# Changes to a nanobody against a Bacteroidales fibronectin type III domain

The nanobody covered a surface of β-strands and adjoining loops on its target, a fibronectin type-III domain-containing protein from Bacteroidales. This surface combined aromatic and aliphatic side chains with positively charged arginines and lysines.

Target sequence: MTVTLISATVCRPPGPPGTPEIVDFGKDWCTIEFTAPDDDGGCAIMRYRISYRYKGGLWNVWTSKAKLFRVRLVGLLEGKNVQFRVSAINAEGEGEPSKPSEMVLLQ

Starting binder sequence: DVQLVESGGGLVQAGGSLRLSCAASGFTFDDDNMYWGRQAPGKGREWVSGIDGYDGYTAYASSVKGRFTISRDNAKNTLYLQMNNLKPEDTALYYCARLQALSEQEARFYWGQGTQVTVSS

In silico complex, binder last:
Amino acid sequence: MTVTLISATVCRPPGPPGTPEIVDFGKDWCTIEFTAPDDDGGCAIMRYRISYRYKGGLWNVWTSKAKLFRVRLVGLLEGKNVQFRVSAINAEGEGEPSKPSEMVLLQ
Amino acid sequence: DVQLVESGGGLVQAGGSLRLSCAASGFTFDDDNMYWGRQAPGKGREWVSGIDGYDGYTAYASSVKGRFTISRDNAKNTLYLQMNNLKPEDTALYYCARLQALSEQEARFYWGQGTQVTVSS
């Protein structure tokens, strides 16, 4: 007997997470916090993709292995302005990213 | 010992191509994010390209997009940067970097020693 989930294809990618806040930083590190999206798209959130950019650059990415809402990145480029945005990933894929955080100067 | 060792730099004329390699030892890439950065003479280090360990998504600085291609070979524990249509402005010491997850809440960049790329006009 084969059991197939009837609603397996009704999921959508999640909505955007809350805008991340840079809650602490130093000359080569940042700690950010963010909130889950209001809309998970109908499927459990699996991962968060944390994107960051330095002023004048394009977004670089990192997909967290945990579904935690507080993450610390260490070894960033000193003397640069950096900002973050976050998107959520469920079984259907990556949703739209949050609005970007404020920029902070790493010093 | 955990090491990132860059190679493939050299002197090349403008318009030419080079392929940089970054060999990892003491650890296996698996799903770590890997990056290239560079430091031109008299300037601070800047980000060049990254490749996400989760799904292989690639990102580039605007100054190199369309000319440089990042890739990785997990079987060889090696990261690559193919650089085409090189310009004198690309002259720099090129660094490989690894973003290692230290815990569920913390990740840390580790940088290599660099390989010199010099583009003559």

All structures were models of the complex, and all binding outcomes were predicted from them rather than measured. Each step altered the baseline, meaning the best design up to that point.

## 1. Y35N/D52Y/Y54R

The predicted effect of Y35N/D52Y/Y54R was, in short, much weaker binding. In the baseline, binder Tyr35 hydrogen-bonded to the backbone of target Val61, binder Asp52 engaged target Arg49 and Thr63, and binder Tyr54 lay against target Arg47, Thr63 and Ile89. The variant could not be placed reliably. Removing an acid and adding an arginine beside target arginines may have contributed.

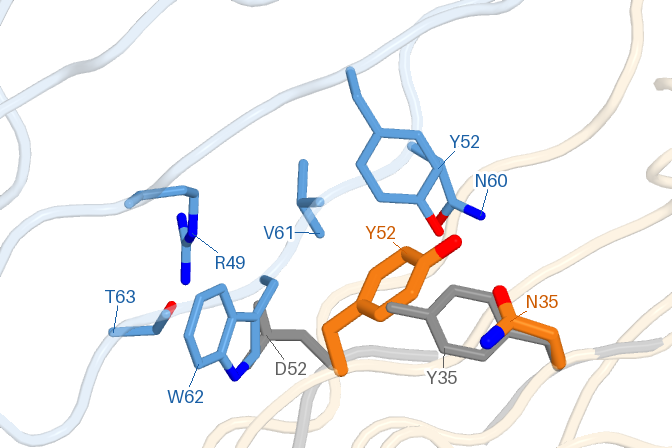
D52Y/Y35N is overlaid on the baseline pose near target Arg49, Val61 and Thr63, with old side chains gray, new ones orange and target residues blue. Each close-up shows one of several predicted models, with close polar atoms joined by dashes; the text counts only contacts that most of the models share.

## 2. D31I/Y54S/F109Q

The binder carrying D31I/Y54S/F109Q fell far below the baseline in predicted binding. Binder Asp31 had formed a salt bridge with target Lys65, and binder Phe109 had rested against target Tyr52, Gly75 and Leu76. No dependable complex emerged, so losing the charge could not be separated from losing the aromatic rings.

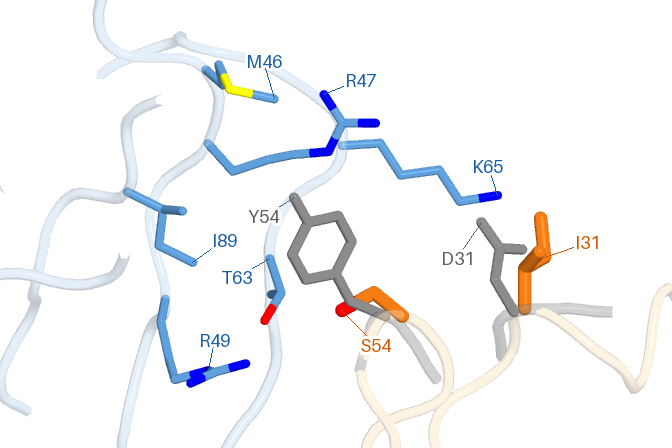
Y54S/D31I is overlaid on the baseline pose near target Arg47, Thr63, Lys65 and Ile89.

## 3. G50H/R108F

In terms of predicted binding, G50H/R108F made the design far inferior to the baseline. Binder Gly50 had only grazed target Asn60, while binder Arg108 had contacted target Val74 close to target Arg72. Although phenylalanine removed a potential charge repulsion, the variant had no reliable binding geometry, and the old contacts did not explain why.

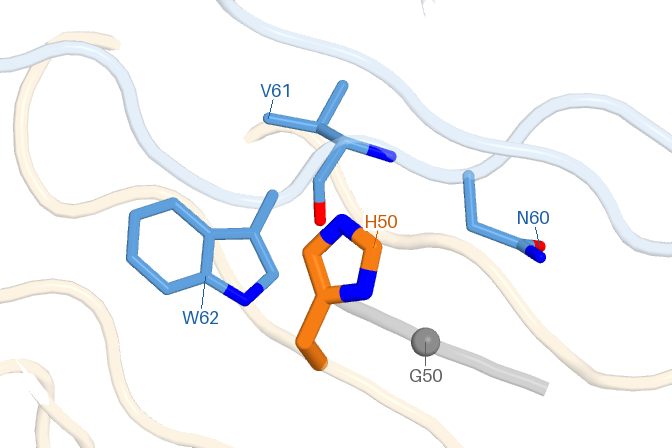
G50H is shown with target Asn60, Val61 and Trp62.

## 4. L99T

The prediction for L99T amounted to a large loss. Binder Leu99, in CDR3, had touched target Trp62 and Leu73. The variant's placement was uncertain, but the shorter, more polar threonine may have covered this hydrophobic patch poorly alongside the starting design's other side chains.

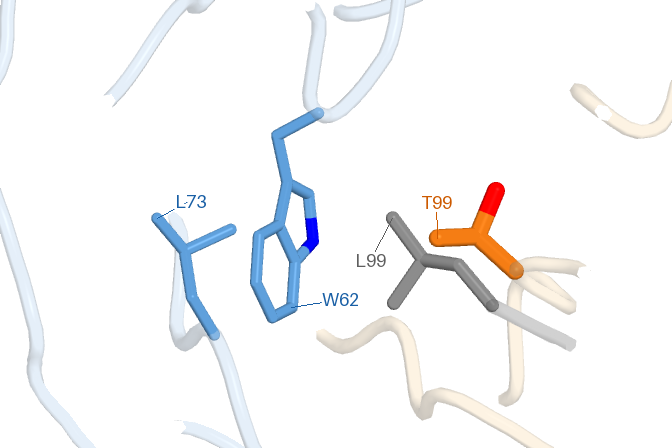
L99T is shown with target Trp62 and Leu73.

## 5. Y54W/A107R/F109L

With Y54W/A107R/F109L, the binder was predicted to underperform the baseline severely. Binder Ala107 had faced target Trp62 while pairing its backbone with target Arg72 and Val74. A long, charged arginine plausibly fitted badly there, although the accompanying changes and the lack of a trustworthy model left the cause open.

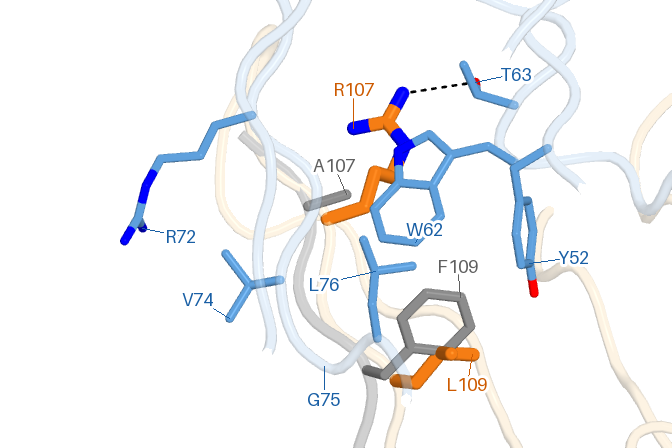
A107R/F109L is shown with target Tyr52, Trp62, Arg72 and Val74.

## 6. F109T

For expected binding, F109T left the design far behind the baseline. Binder Phe109, in CDR3, had covered target Tyr52, Gly75 and Leu76 and made a backbone hydrogen bond with target Val74. The new contacts could not be established. Threonine could in principle keep that bond, so the loss of nonpolar surface was the likelier cause.

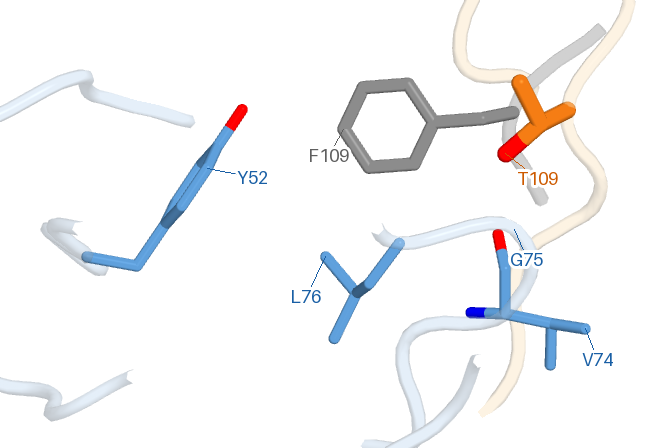
F109T is overlaid on the baseline pose near target Tyr52, Val74, Gly75 and Leu76.

## 7. Y35N/L99F

Put briefly, Y35N/L99F was predicted to be much worse. Binder Tyr35 had engaged target Asn60 and Val61, and binder Leu99 the adjacent target Trp62. The variant found no convincing orientation. Asparagine may have been too short or phenylalanine too bulky, but neither was tested alone.

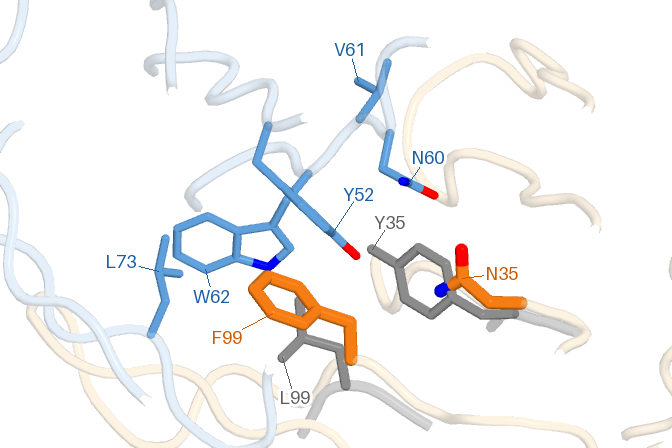
L99F/Y35N is shown with target Asn60, Val61, Trp62 and Leu73.

## 8. D52W

The binder carrying D52W trailed the baseline by a wide margin in computed binding. Binder Asp52, in CDR2, had formed a salt bridge with target Arg49 and hydrogen bonds with the side chain and backbone of target Thr63. The new complex was poorly defined, probably because a bulky, uncharged indole could not replace the carboxylate in that network.

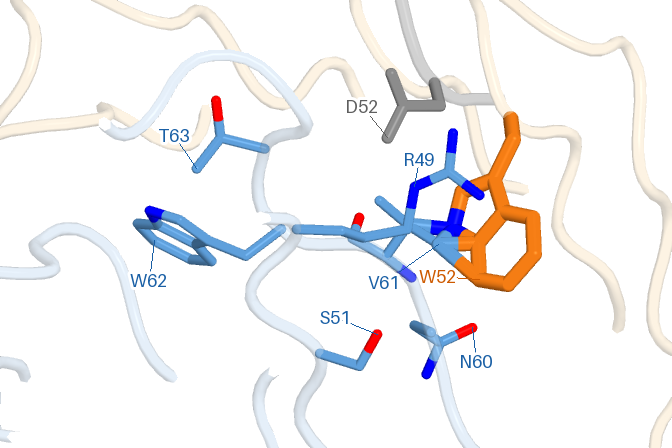
D52W is shown with target Arg49, Val61, Trp62 and Thr63.

## 9. G50H

In predicted binding, G50H put the design about on par with the baseline. Where glycine had scarcely reached target Asn60, binder His50 lay against target Asn60 and Val61 and hydrogen-bonded to both. Binder Tyr35 and Arg45 gained hydrogen bonds to target Tyr52 and Lys80, respectively, while binder Ser62 left target Leu58.

The cost of burying polar groups may have offset the new bonds, and the change was not kept. Its neutrality suggested that the loss in step 3 arose from R108F or from the combination.

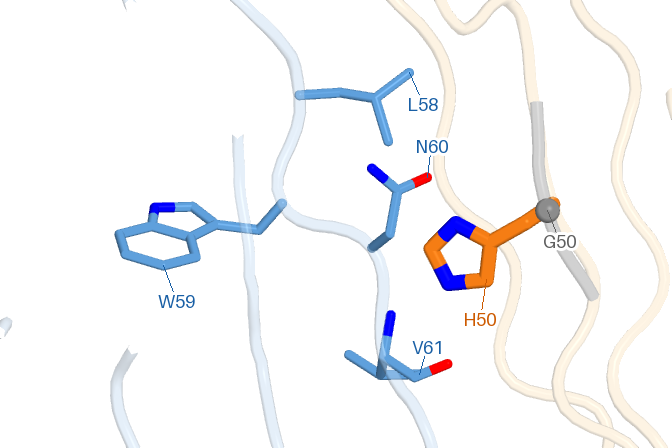
G50H is shown with target Leu58, Trp59, Asn60 and Val61.

## 10. Y35L/D52W/A107W

Overall, Y35L/D52W/A107W was predicted to be strongly detrimental. It removed the hydrogen-bonding groups of binder Tyr35 and Asp52 and put a large ring where binder Ala107 had met target Trp62. No reliable complex resulted. D52W had been very damaging alone, so little could be inferred about the other changes.

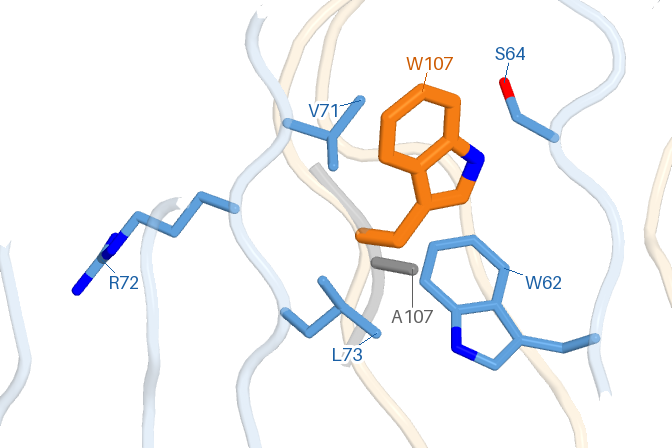
A107W is shown with target Trp62, Val71, Arg72 and Leu73.

## 11. N33A/L99T/F109I

The binder carrying N33A/L99T/F109I outperformed the starting design in predicted binding and became the baseline. Binder Ile109 kept the phenylalanine's contacts and added target Leu73, which binder Thr99 no longer reached. Binder Ala33 and Thr99 both touched target Trp62, although alanine gave up the hydrogen bond to the target Val61 backbone. Elsewhere, binder Asp31 gained a salt bridge with target Arg47, and binder Ser62 left target Leu58.

Isoleucine may have compensated for L99T, which was harmful alone, by covering target Leu73, but no single change could be credited.

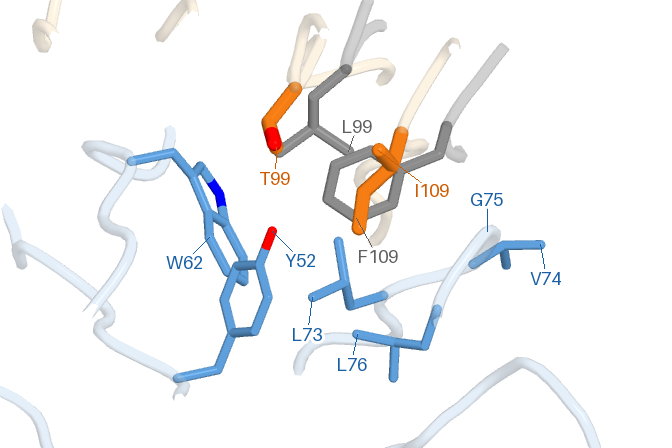
F109I/L99T is shown with target Tyr52, Trp62, Leu73 and Leu76.

## 12. D31Y

In terms of expected binding, D31Y made the design far inferior to the baseline. Binder Asp31 had paired with target Arg47, whereas tyrosine merely brushed target Lys65. Binder Ala33 also lost target Trp62, and binder Asp52 lost its bond to the target Thr63 side chain. Gains elsewhere, including a hydrogen bond from binder Tyr54 to target Arg47, apparently could not offset these losses.

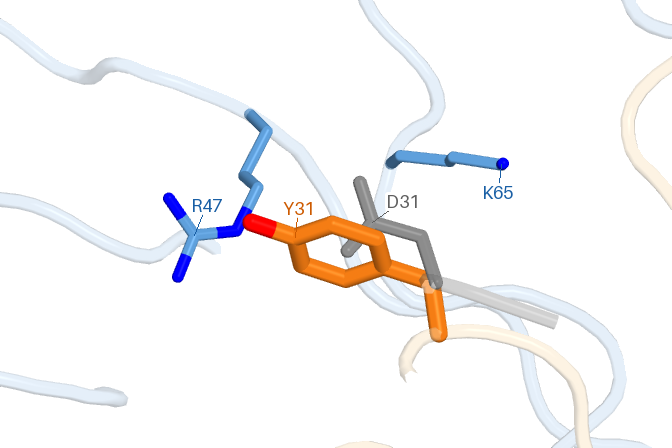
D31Y is shown with target Arg47 and Lys65.

## 13. A107V

In a word, the prediction for A107V was worse. Binder Val107 preserved the backbone pairing and the contact with target Trp62, and added target Leu73. Binder Ile109, however, lost target Tyr52, which binder Tyr35 now touched. The branched valine may have nudged CDR3 in this background, though the contacts gave no clear explanation.

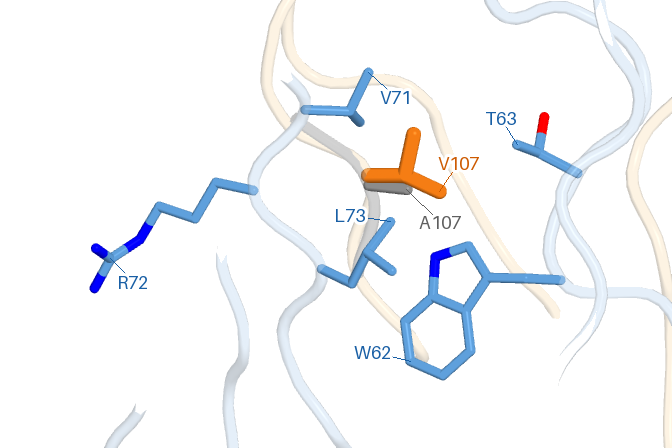
A107V is shown with target Trp62, Arg72 and Leu73.

## 14. F29D

With F29D, the binder surpassed the baseline in predicted binding, and the change was carried forward. Binder Phe29, in CDR1, had made no consistent contact, whereas aspartate formed a salt bridge with target Lys65. The gain probably came from exchanging an unengaged ring for a charge complementary to this basic loop residue.

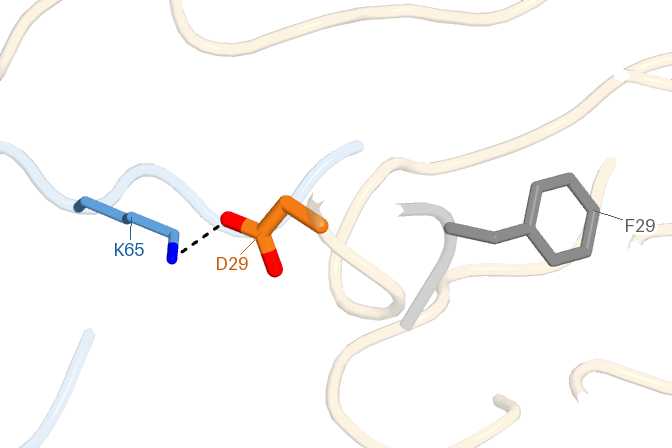
F29D is shown with target Lys65, with the earlier binder overlaid on the new pose.

## 15. D29K/Y35R/R108I

For computed binding, D29K/Y35R/R108I placed the design far below the baseline. It reversed the charge facing target Lys65, replaced the tyrosine lying on target Asn60 and Val61, and removed the arginine touching target Val74. Repulsion from the basic surface was plausible, but the model was too uncertain to assign a cause.

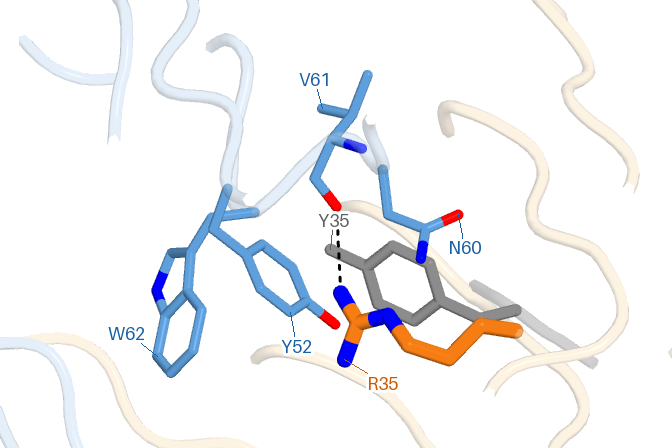
Y35R is shown with target Tyr52, Asn60, Val61 and Trp62.

## 16. D52N/T99N

The predicted result of D52N/T99N was, in sum, a large decline. Binder Asn52 lost the aspartate's links to target Arg49, Trp62 and Thr63 and only skimmed target Val61. Binder Asn99 kept the contact with target Trp62 and added hydrogen bonds to the backbone of target Val61 and Trp62, but the binder shifted, and its Ala33 and Tyr35 lost contacts. Because asparagine resembles aspartate in size, the missing charge was a likely factor, though it was not isolated.

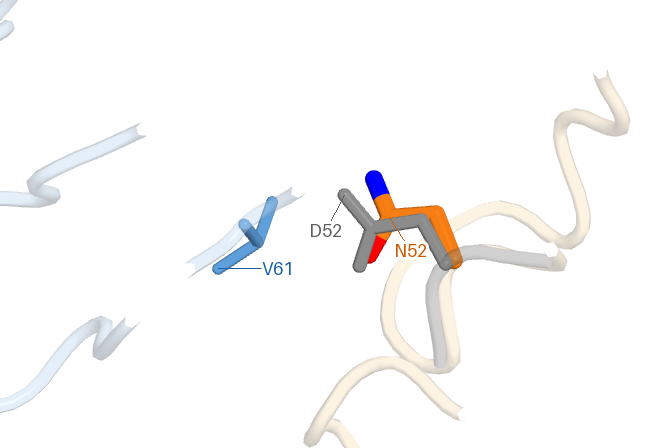
D52N is shown with target Val61, with the earlier binder overlaid on the new pose.

## 17. Q105D/A107V

The binder carrying Q105D/A107V was predicted to outperform the baseline and replaced it. Binder Asp105 kept the backbone bond with target Arg72 but lost the glutamine's contact with target Leu68. Binder Val107 again added target Leu73, while binder Thr99 left target Trp62.

A107V alone had been unfavorable, so the difference presumably lay in Q105D or the intervening F29D. An acid near target Arg72 may have helped electrostatically, although binder Asp105 formed no salt bridge.

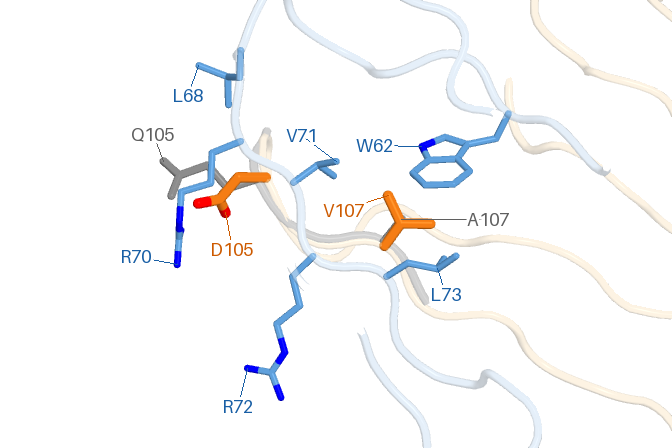
A107V/Q105D is shown with target Trp62, Leu68, Arg72 and Leu73.

## 18. Y35T/Y57E

In modeled binding, Y35T/Y57E was far inferior to the baseline. Binder Tyr35 had contacted target Tyr52, Asn60 and Val61, but threonine hardly reached target Asn60. Binder Tyr57 had rested on target Arg49 and Val61, whereas glutamate made no lasting contact. Binder Ala33 and Asp52 also lost target Trp62. Added negative charge apparently did not make up for removing these rings.

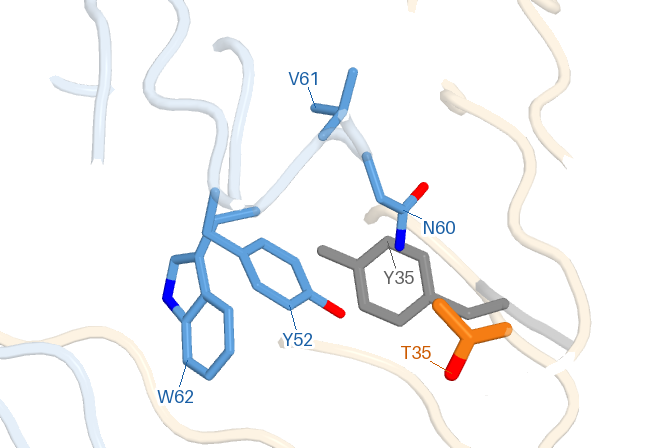
Y35T is shown with target Tyr52, Asn60, Val61 and Trp62.

## Final design and target preferences

The best design came from step 17 and carried F29D/N33A/L99T/Q105D/A107V/F109I. It was predicted to bind far better than the starting design, with a confidently modeled interface.

Final binder sequence: DVQLVESGGGLVQAGGSLRLSCAASGFTDDDDAMYWGRQAPGKGREWVSGIDGYDGYTAYASSVKGRFTISRDNAKNTLYLQMNNLKPEDTALYYCARTQALSEDEVRIYWGQGTQVTVSS

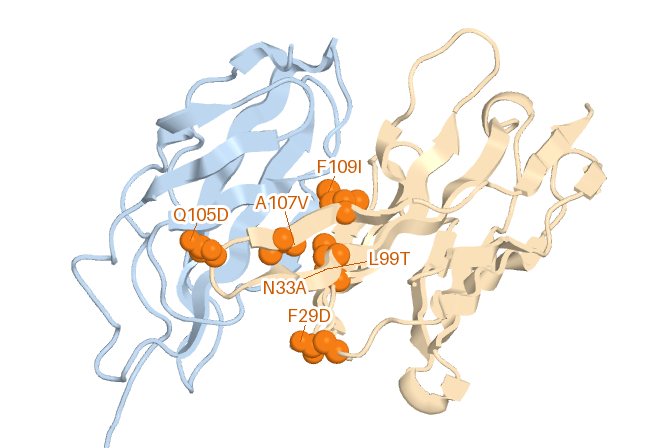
The final complex is shown with the target pale blue, the binder pale orange and side chains that differ from the start as orange spheres.

The predictions favored precisely placed acids opposite the target's basic residues. Binder Asp29 paired with target Lys65, binder Asp31 with target Arg47 and Lys65, and binder Asp52 and Asp55 with target Arg49. Binder Tyr35, Tyr54 and Tyr57 provided aromatic cover nearby, and every variant lacking one fared much worse, though always with other changes present. The binder's framework Arg45, Trp47 and Trp111 extended the interface but were never varied.

In CDR3, the models favored backbone pairing of binder positions 105, 107 and 109 along target Arg72 and Val74. This went with a small nonpolar side chain at binder position 107, facing target Trp62, and a larger hydrophobic one at 109, near target Tyr52 and Leu73. Binder Thr99 and Val107 were favored only in combination with other changes.

The predictions argued against replacing binder Asp31 or Asp52 and against polar residues at binder position 109. Less directly, they disfavored bulky residues at binder position 107 and hydrophobic replacements for binder Arg108.